# Nanobody substitutions against a putative pterin-4-alpha-carbinolamine dehydratase

The target was a bacterial putative pterin-4-alpha-carbinolamine dehydratase: MNDLTQKRCVPCEGGVPPLAKPEVEKLLAQVPGWELDGKWITKEFQFKNFVEAMKYVNRAAAVAEEEGHHPDIHIHYNGVRFDIWTHAINGLSENDFILAAKIDALQGR

The starting nanobody, numbered sequentially rather than by an antibody scheme, was: QVQLVESGGGLVQAGGSLRLSCAASGSISSAFSAGWYRQAPGKQRELVAAITKSGYLYYADSVKGRFTLSRDNAKNTVYLQMNSLKPEDTAVYYCNVGQRLDYWGQGTQVTVSS

Backbone model:
């Protein structure tokens, strides 16, 4: 079972290389709609209004705190963009995709 | 805005085949990512198969070797060929196509009888 939402983020210490392209492609396929943008993955979410956008952001923030892994969050009225990467390794780790999958799972709830 | 229409579901006997289609309309890039999900009553929605913009394919272990995802970029359509169907494949199947926040489609019911 390769459901990323069933995994937990683990501390990612510096000195470990970022995921290589083949592994990134494999994980990216498990979070449809997220795109690779340089050193991070990104996805935009659109909401009915500002209140709904902020509710989603706060739910995503709670997930991020529970996992100990945090996105960059850009809020423009009822639009929200999440950018996720792992600063300690200056690139992507499995944690980035675990968090992305858990953020996706909040949609429609 | 992108709109999605799933189709191709139905009732089929175990061992049979169905081909699901997901047609997207509206503004969508010439290369797009897509995913097929399914949800059985009382269960969480699970990712069944997906394709990245670059064409990398993913299949859940439960369907690997039996299901094949294909994409027609010219028609903004993604297909799921389901062979050797089993009763445990019974679910509502949903697609997601595109690079942005879109709602889930209506879904298409697949029922596999023994």
């Amino acid at each position: 079972m390769n459901d990323l939402t069933q995994k937990r983020c683990v501390p990612c210490e510096g000195g470990v290389p970022p995921l290589a392209k083949p592994e990134v492609e494999k994980l990216l396929a498990q979070v449809p709609g997220w795109e690779l943008d340089g050193k991070w993955i990104t996805k935009e979410f659109q909401f009915k209004n500002f209140v709904e956008a902020m509710k989603y952001v706060n739910r995503a923030a709670a997930v991020a705190e529970e996992e100990g892994h945090h996105p960059d969050i850009h809020i423009h009225y009822n639009g929200v963009r999440f950018d996720i990467w792992t600063h300690a390794i200056n690139g992507l780790s499995e944690n980035d995709f675990i968090l992305a999958a858990k953020i996706d799972a909040l949609q429609g709830r | 805005q992108v709109q999605l229409v799933e189709s191709g579901g139905g009732l089929v006997q175990a061992g049979g085949s169905l081909r699901l289609s997901c047609a997207a309309s509206g503004s969508i890039s010439s290369a797009f990512s897509a995913g097929w999900y399914r949800q059985a009553p009382g269960k969480q929605r699970e990712l069944v198969a997906a394709i990245t913009k670059s064409g990398y394919l993913y299949y859940a272990d439960s369907v690997k070797g039996r299901f094949t995802l294909s994409r027609d970029n010219a028609k903004n359509t993604v297909y799921l060929q389901m062979n050797s169907l089993k009763p445990e494949d019974t679910a509502v199947y949903y697609c997601n196509v595109g690079q942005r926040l879109d709602y889930w489609g209506q879904g298409t019911q697949v029922t596999v009888s023994s």

All structures and effects on binding described here were computed, and none was tested experimentally.

1. The thing to know about G55→D in CDR2 with G98→A, Q99→D and D102→S in CDR3 is that they weakened the predicted interaction. Binder Q99 had rested against target E35, so an aspartate there may have set two negative charges side by side. The other three positions had made little contact. The variant could not be placed reliably on the target, and the starting sequence remained the working design.

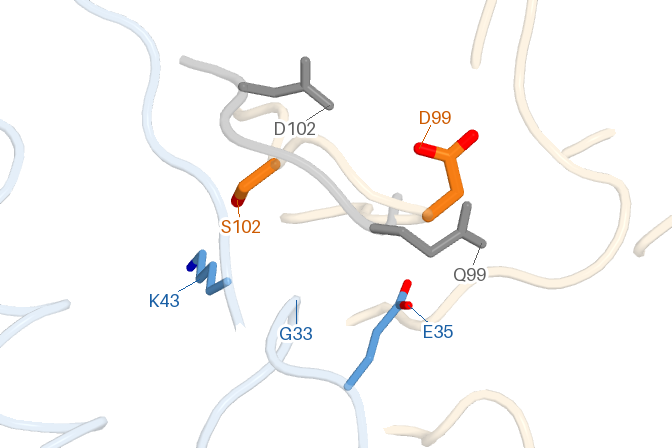
D102→S and Q99→D on the earlier pose near target G33, E35 and K43, with old side chains gray, new ones orange and target residues blue. These views use one predicted model apiece and draw its polar contacts as dashes; only those that persist from model to model count as bonds in the text.

2. With Y56→E and Q99→K in this binder, predicted binding went down. The ring of Y56 in CDR2 had covered target E25, K26 and A29. A lysine at binder position 99 might seem a natural partner for target E35, but no dependable pose emerged to support that pairing.

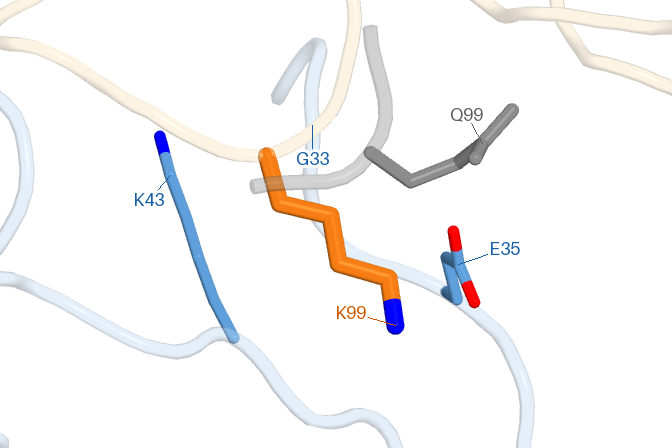
Q99→K on the earlier pose, with target G33, E35 and K43.

3. When G35→K in CDR1 and G98→D were introduced, the modeled complex was weaker and its geometry uncertain. These binder glycines had just grazed target P32 and G33, respectively. Charged side chains may have lacked room there, or been costly to remove from water.

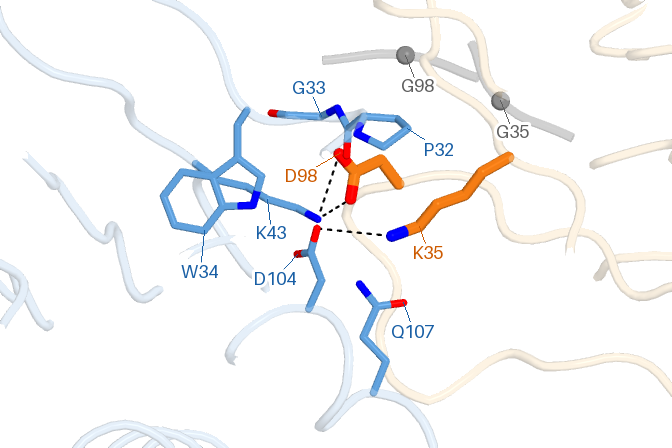
G35→K and G98→D near target P32, G33 and W34.

4. T52→F with Y56→N was predicted to be detrimental relative to the working design. In CDR2, T52 had hydrogen-bonded to target E25 and, like binder Y56, leaned on target A29. Phenylalanine lacks the hydroxyl for that bond, and asparagine offers less surface than tyrosine. Either could explain the loss, though the new contacts were unresolved.

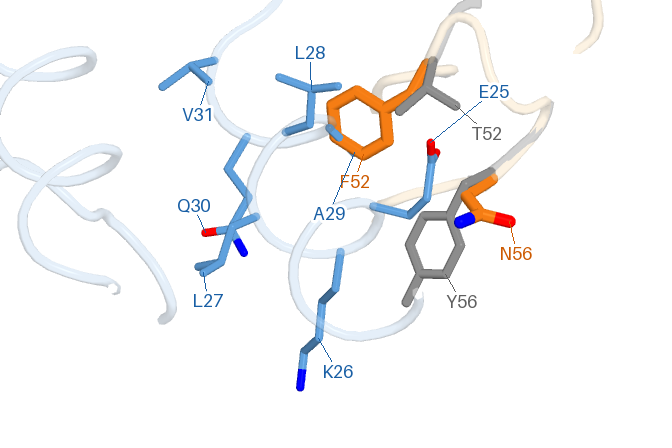
T52→F and Y56→N on the earlier pose, with target E25, K26 and A29.

5. What happened to predicted binding with S54→K, Y58→G, Q99→S and L101→R was that it went down. In CDR2, S54 had hydrogen-bonded to target E25, and Y58 had lain against target N2, A29 and Q30. In CDR3, Q99 and L101 had met target E35 and K43. With so much disturbed and no trustworthy pose, no single cause stood out.

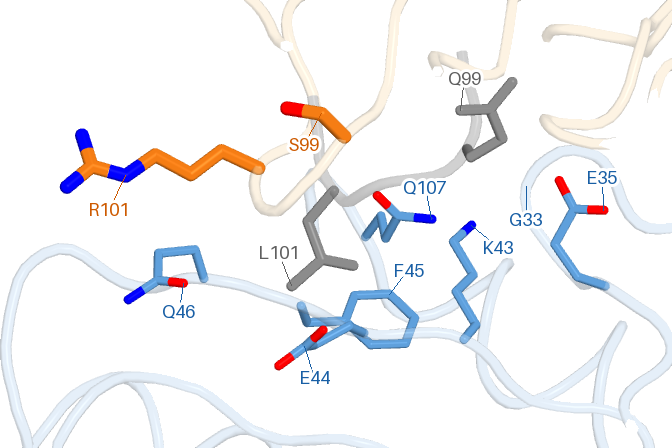
L101→R and Q99→S near target E35, K43 and E44.

6. Q99→N and L101→S: predicted binding improved over the working design. Binder N99 kept the contact with target E35 and added hydrogen bonds to the backbone of target G33 and T42. Where leucine had leaned on target K43, binder S101 touched target F45 and made a backbone-to-backbone hydrogen bond with target E44. Shorter side chains plausibly let CDR3 approach the target strand more closely. Both substitutions were carried forward.

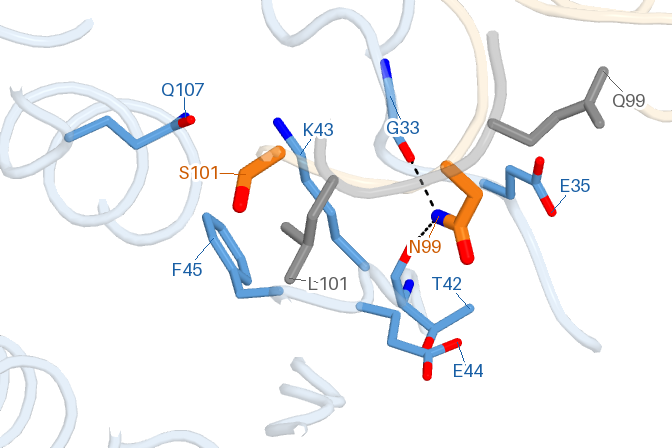
Q99→N and L101→S near target G33, E35, T42, E44 and F45.

7. The main point about S54→L, Y58→N, N99→S and S101→R is that they greatly weakened the predicted interaction, leaving no reliable pose. They replaced both CDR3 residues that had just bonded to the target backbone. They also removed the CDR2 hydroxyl bonded to target E25 and the ring over target A29 and Q30, so both loops probably suffered.

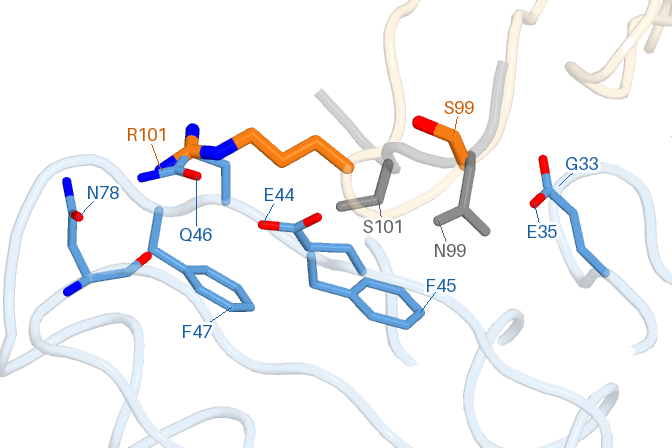
N99→S and S101→R on the earlier pose, with target G33, E35, E44 and F45.

8. Making A34→W in CDR1 together with G98→S sent predicted binding sharply down. The small original residues had only brushed target P32 and G33, and the variant found no clear placement. Light contact need not mean spare room, and the added bulk may have crowded the interface or the binder's own loops.

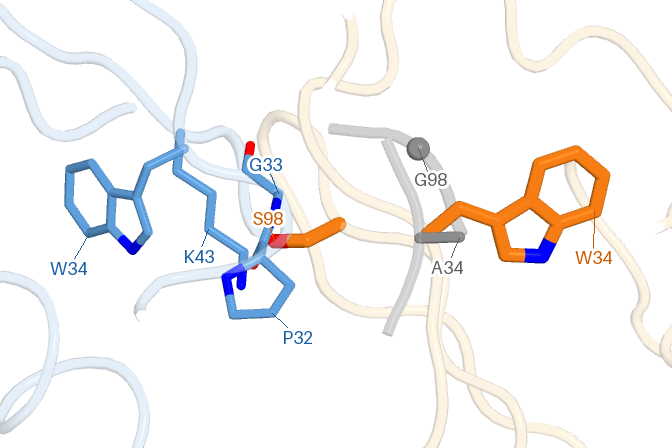
G98→S and A34→W on the earlier pose, with target P32, G33 and W34.

9. When Y56→E, N96→V, R100→K and D102→S were introduced, the modeled complex was much tighter, and the binder shifted on the target. In CDR3, V96 laid a nonpolar side chain against target P32, where asparagine had made no steady contact. Binder R100 had rested on target E44, whereas K100 used its backbone to hydrogen-bond with target G33, E35 and E44. Binder position 102 exchanged contact with target Q46 for a hydrogen bond to target K43.

Framework R45 also gained bonds to the backbone of target D104 and Q107. Against these gains, binder E56 no longer reached target A29, and binder N99 loosened its hold on target G33 and E35. The reseated CDR3 may have outweighed those losses, but no substitution was isolated. All four entered the working design.

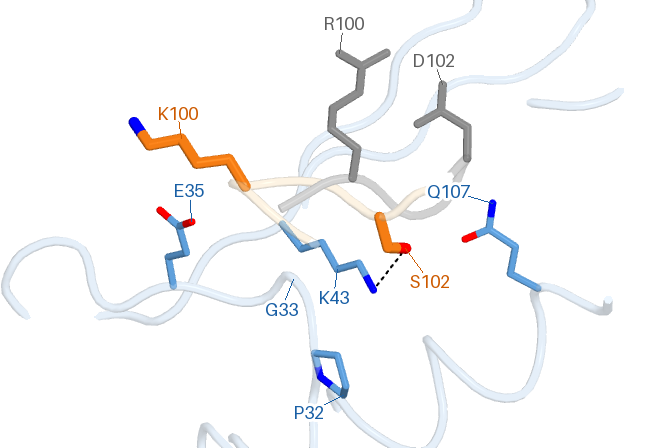
R100→K and D102→S, with the old binder laid onto the new pose, near target G33, E35 and K43.

10. L57→Q with Y58→W was predicted to be roughly neutral for binding. Binder position 57 lost only a glancing contact with target A29. Binder W58 stayed against target Q30 but gave up A29, suggesting that another aromatic ring could serve about as well. Neither substitution was kept.

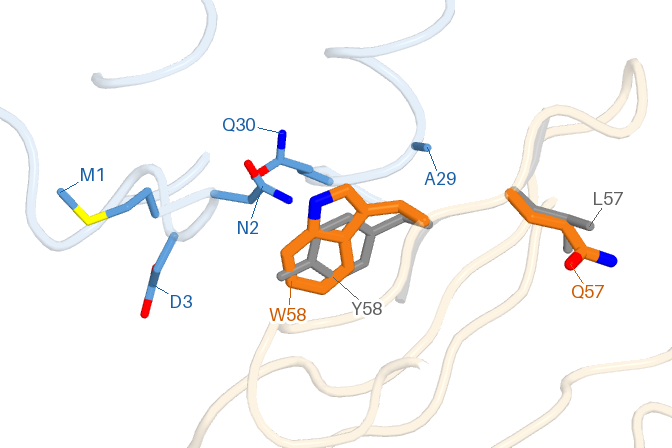
Y58→W and L57→Q near target N2, A29 and Q30.

11. What happened with S33→L and K100→S was that predicted binding fell steeply, with no credible pose. S33 in CDR1 had hydrogen-bonded to the backbone of target G33, which a leucine side chain cannot do. Serine at binder position 100 could in principle keep the backbone bonds, but probably not lysine's packing against target E35.

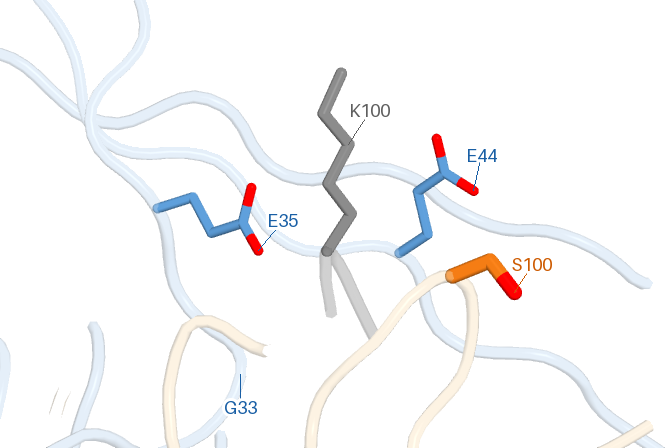
K100→S on the earlier pose, with target G33, E35 and E44.

12. G98→E, N99→G, K100→T and S101→T: predicted binding deteriorated badly. This stretch of CDR3 had run past target G33, E35 and E44, held by the backbone bonds of binder K100. Moving a glycine and adding branched threonines may have reshaped the loop, although the model was too uncertain to show how.

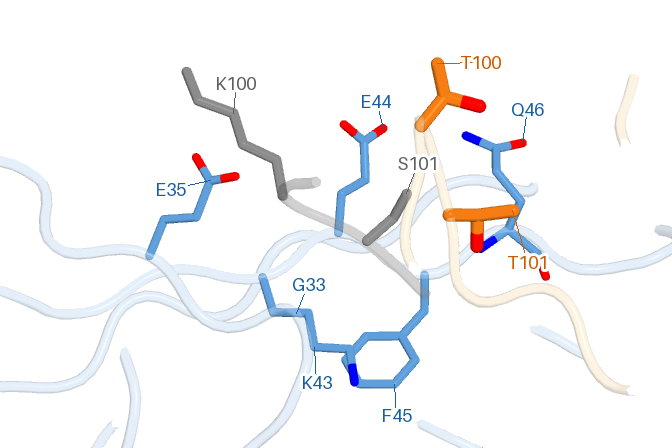
S101→T and K100→T near target G33, E35, K43 and E44.

13. The thing to note about Y58→T with N99→H is that they greatly weakened the predicted interaction. Threonine only skimmed target K26 and A29, where tyrosine had packed against A29 and Q30. Histidine, like the asparagine before it, made little contact. Despite some gains elsewhere, binder S33 and R45 lost their bonds to the target backbone, suggesting that the disturbance spread across the interface.

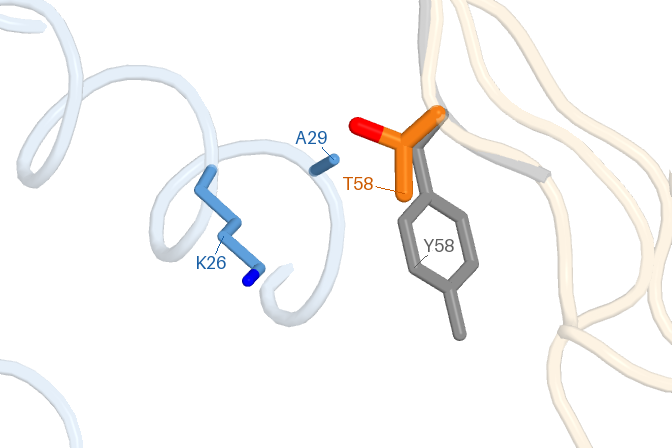
Y58→T, with the old binder laid onto the new pose, near target K26 and A29.

14. With S33→D, T52→Y, S54→Q and Y58→S in the binder, predicted binding dropped a long way, and no convincing pose remained. The small hydroxyl residues bonded to target G33 and E25 were all replaced, as was the ring over target A29 and Q30. The replacements were polar too, so size and geometry probably mattered beyond polarity alone.

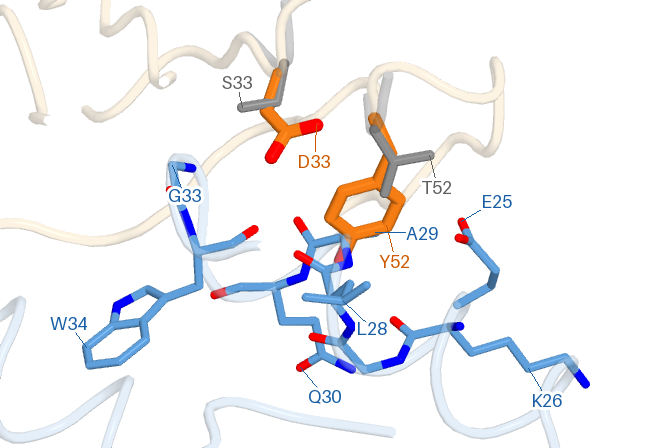
T52→Y and S33→D on the earlier pose, with target E25, L28, A29 and G33.

15. When K100→R and S101→L were introduced, the modeled complex was far weaker and had no settled arrangement. Both restored starting residues, at positions now contacting target G33, E35 and E44. Arginine preserved the positive charge, so the trouble more likely lay in fitting bulkier side chains against the target strands.

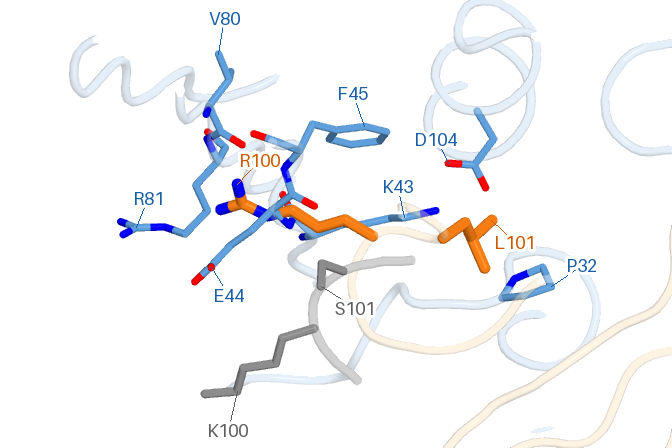
K100→R and S101→L on the earlier pose, with target P32, K43, E44 and F45.

16. K53→T with E56→Y was predicted to be beneficial relative to the working design. In CDR2, T53 replaced lysine's salt bridge to target E35 with a hydrogen bond. The restored binder Y56 regained target A29 while keeping E25 and K26. Covering more of the helix and removing a negative charge beside target E25 may both have helped, though threonine's share could not be separated. Both substitutions were carried forward.

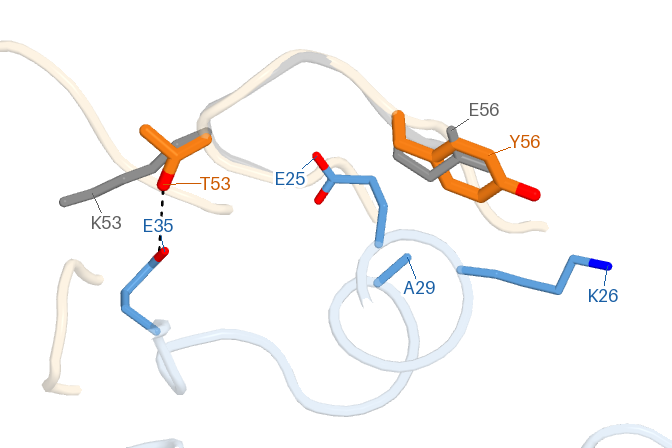
E56→Y and K53→T near target E25, K26, A29 and E35.

17. What followed from T53→R and Y56→F was a fall in predicted binding. Binder R53 formed a salt bridge with target E35 in place of the hydrogen bond, but binder F56 lost target A29. Alongside some gains, the bonds from binder R45 to target Q107 and from binder K100 to target G33 disappeared. The salt bridge apparently did not make up for the losses.

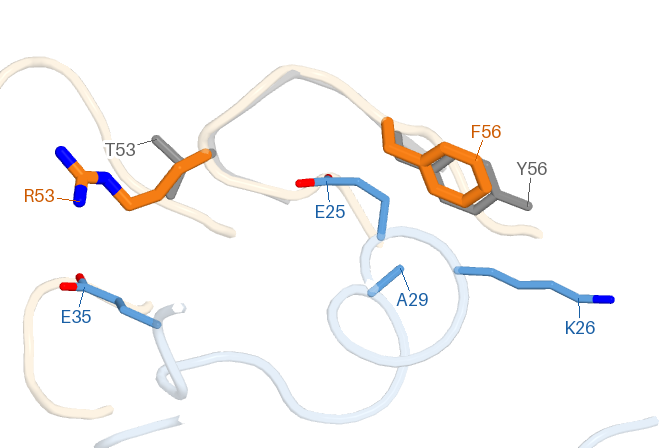
Y56→F and T53→R near target E25, K26, A29 and E35.

18. S33→F and Y56→R: predicted binding deteriorated severely, and the binder's position became uncertain. Phenylalanine put a bulky ring where serine had bonded to the backbone of target G33. Arginine could in principle pair with target E25, but may have been a poor replacement for tyrosine's flat face on the helix.

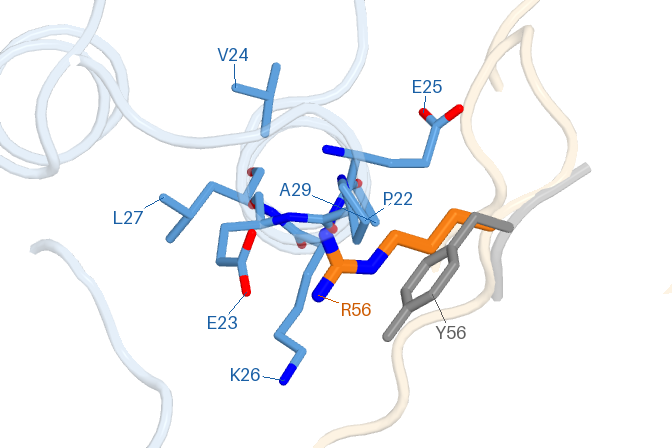
Y56→R on the earlier pose, with target E25, K26 and A29.

19. The thing to know about F32→Y with S101→R is that they greatly weakened the predicted interaction. Position 32 in CDR1 made no steady target contact with either ring. Binder R101 lay against target E44 and lost serine's backbone bond to target G33, while binder T53 lost its bond to target E35. Arginine was therefore the likelier cause, though an indirect effect of tyrosine remained possible.

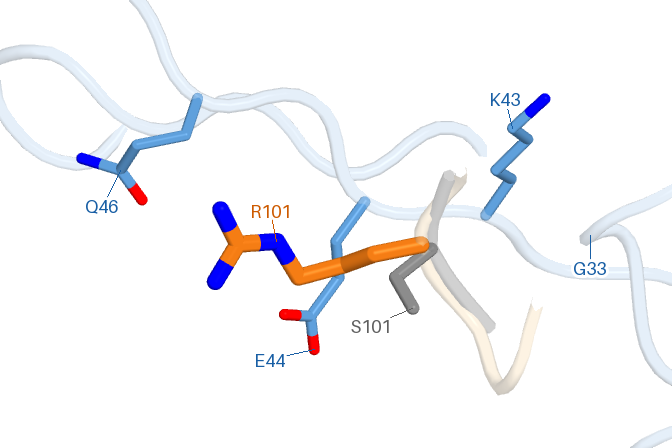
S101→R near target G33, K43, E44 and Q46.

The best design was variant 16, which carried K53→T, N96→V, Q99→N, R100→K, L101→S and D102→S and was predicted to bind far better than the start: QVQLVESGGGLVQAGGSLRLSCAASGSISSAFSAGWYRQAPGKQRELVAAITTSGYLYYADSVKGRFTLSRDNAKNTVYLQMNSLKPEDTAVYYCVVGNKSSYWGQGTQVTVSS

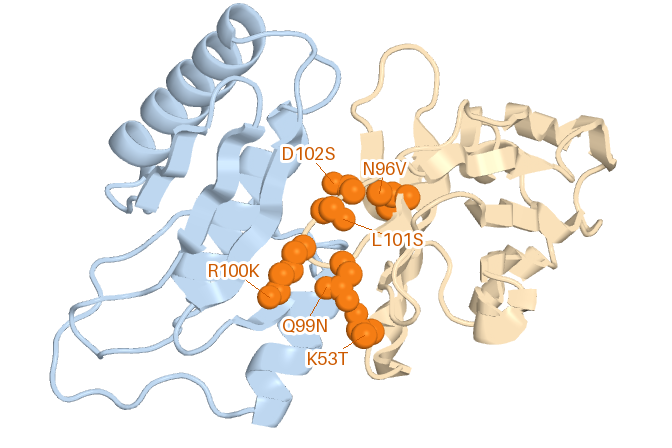
The whole final complex, with the target pale blue, the binder pale orange and side chains that differ from the start as orange spheres.

Along the target helix from E25 to Q30, the predictions favored small hydrogen-bonding residues beside aromatic rings. Binder T52 and S54 bonded to target E25, while binder Y56 and Y58 covered the surface around target A29, with tryptophan tolerated at 58. At the adjoining loop, nonpolar binder L47 and V96 met target P32, and binder S33 bonded to the backbone of target G33. Framework R45 and D61 added bonds to the backbone of target Q107 and M1, respectively.

Around the target strands, the predictions favored close backbone contact and mostly short polar side chains. Binder K100 paired its backbone with target G33 and E44 and formed a salt bridge with target D37. Binder S101 bonded through its backbone to target G33, binder S102 bonded to target K43, and binder T53 to target E35.

The predictions disfavored variants that enlarged binder S33, A34, G35, T52, S54, G98 or S101, or removed the aromatic ring at 58. Because substitutions always came in groups, these preferences are inferences from combinations. Together they pointed to a binder with rings against the helix, nonpolar side chains at the proline, and small residues where the two backbones approach.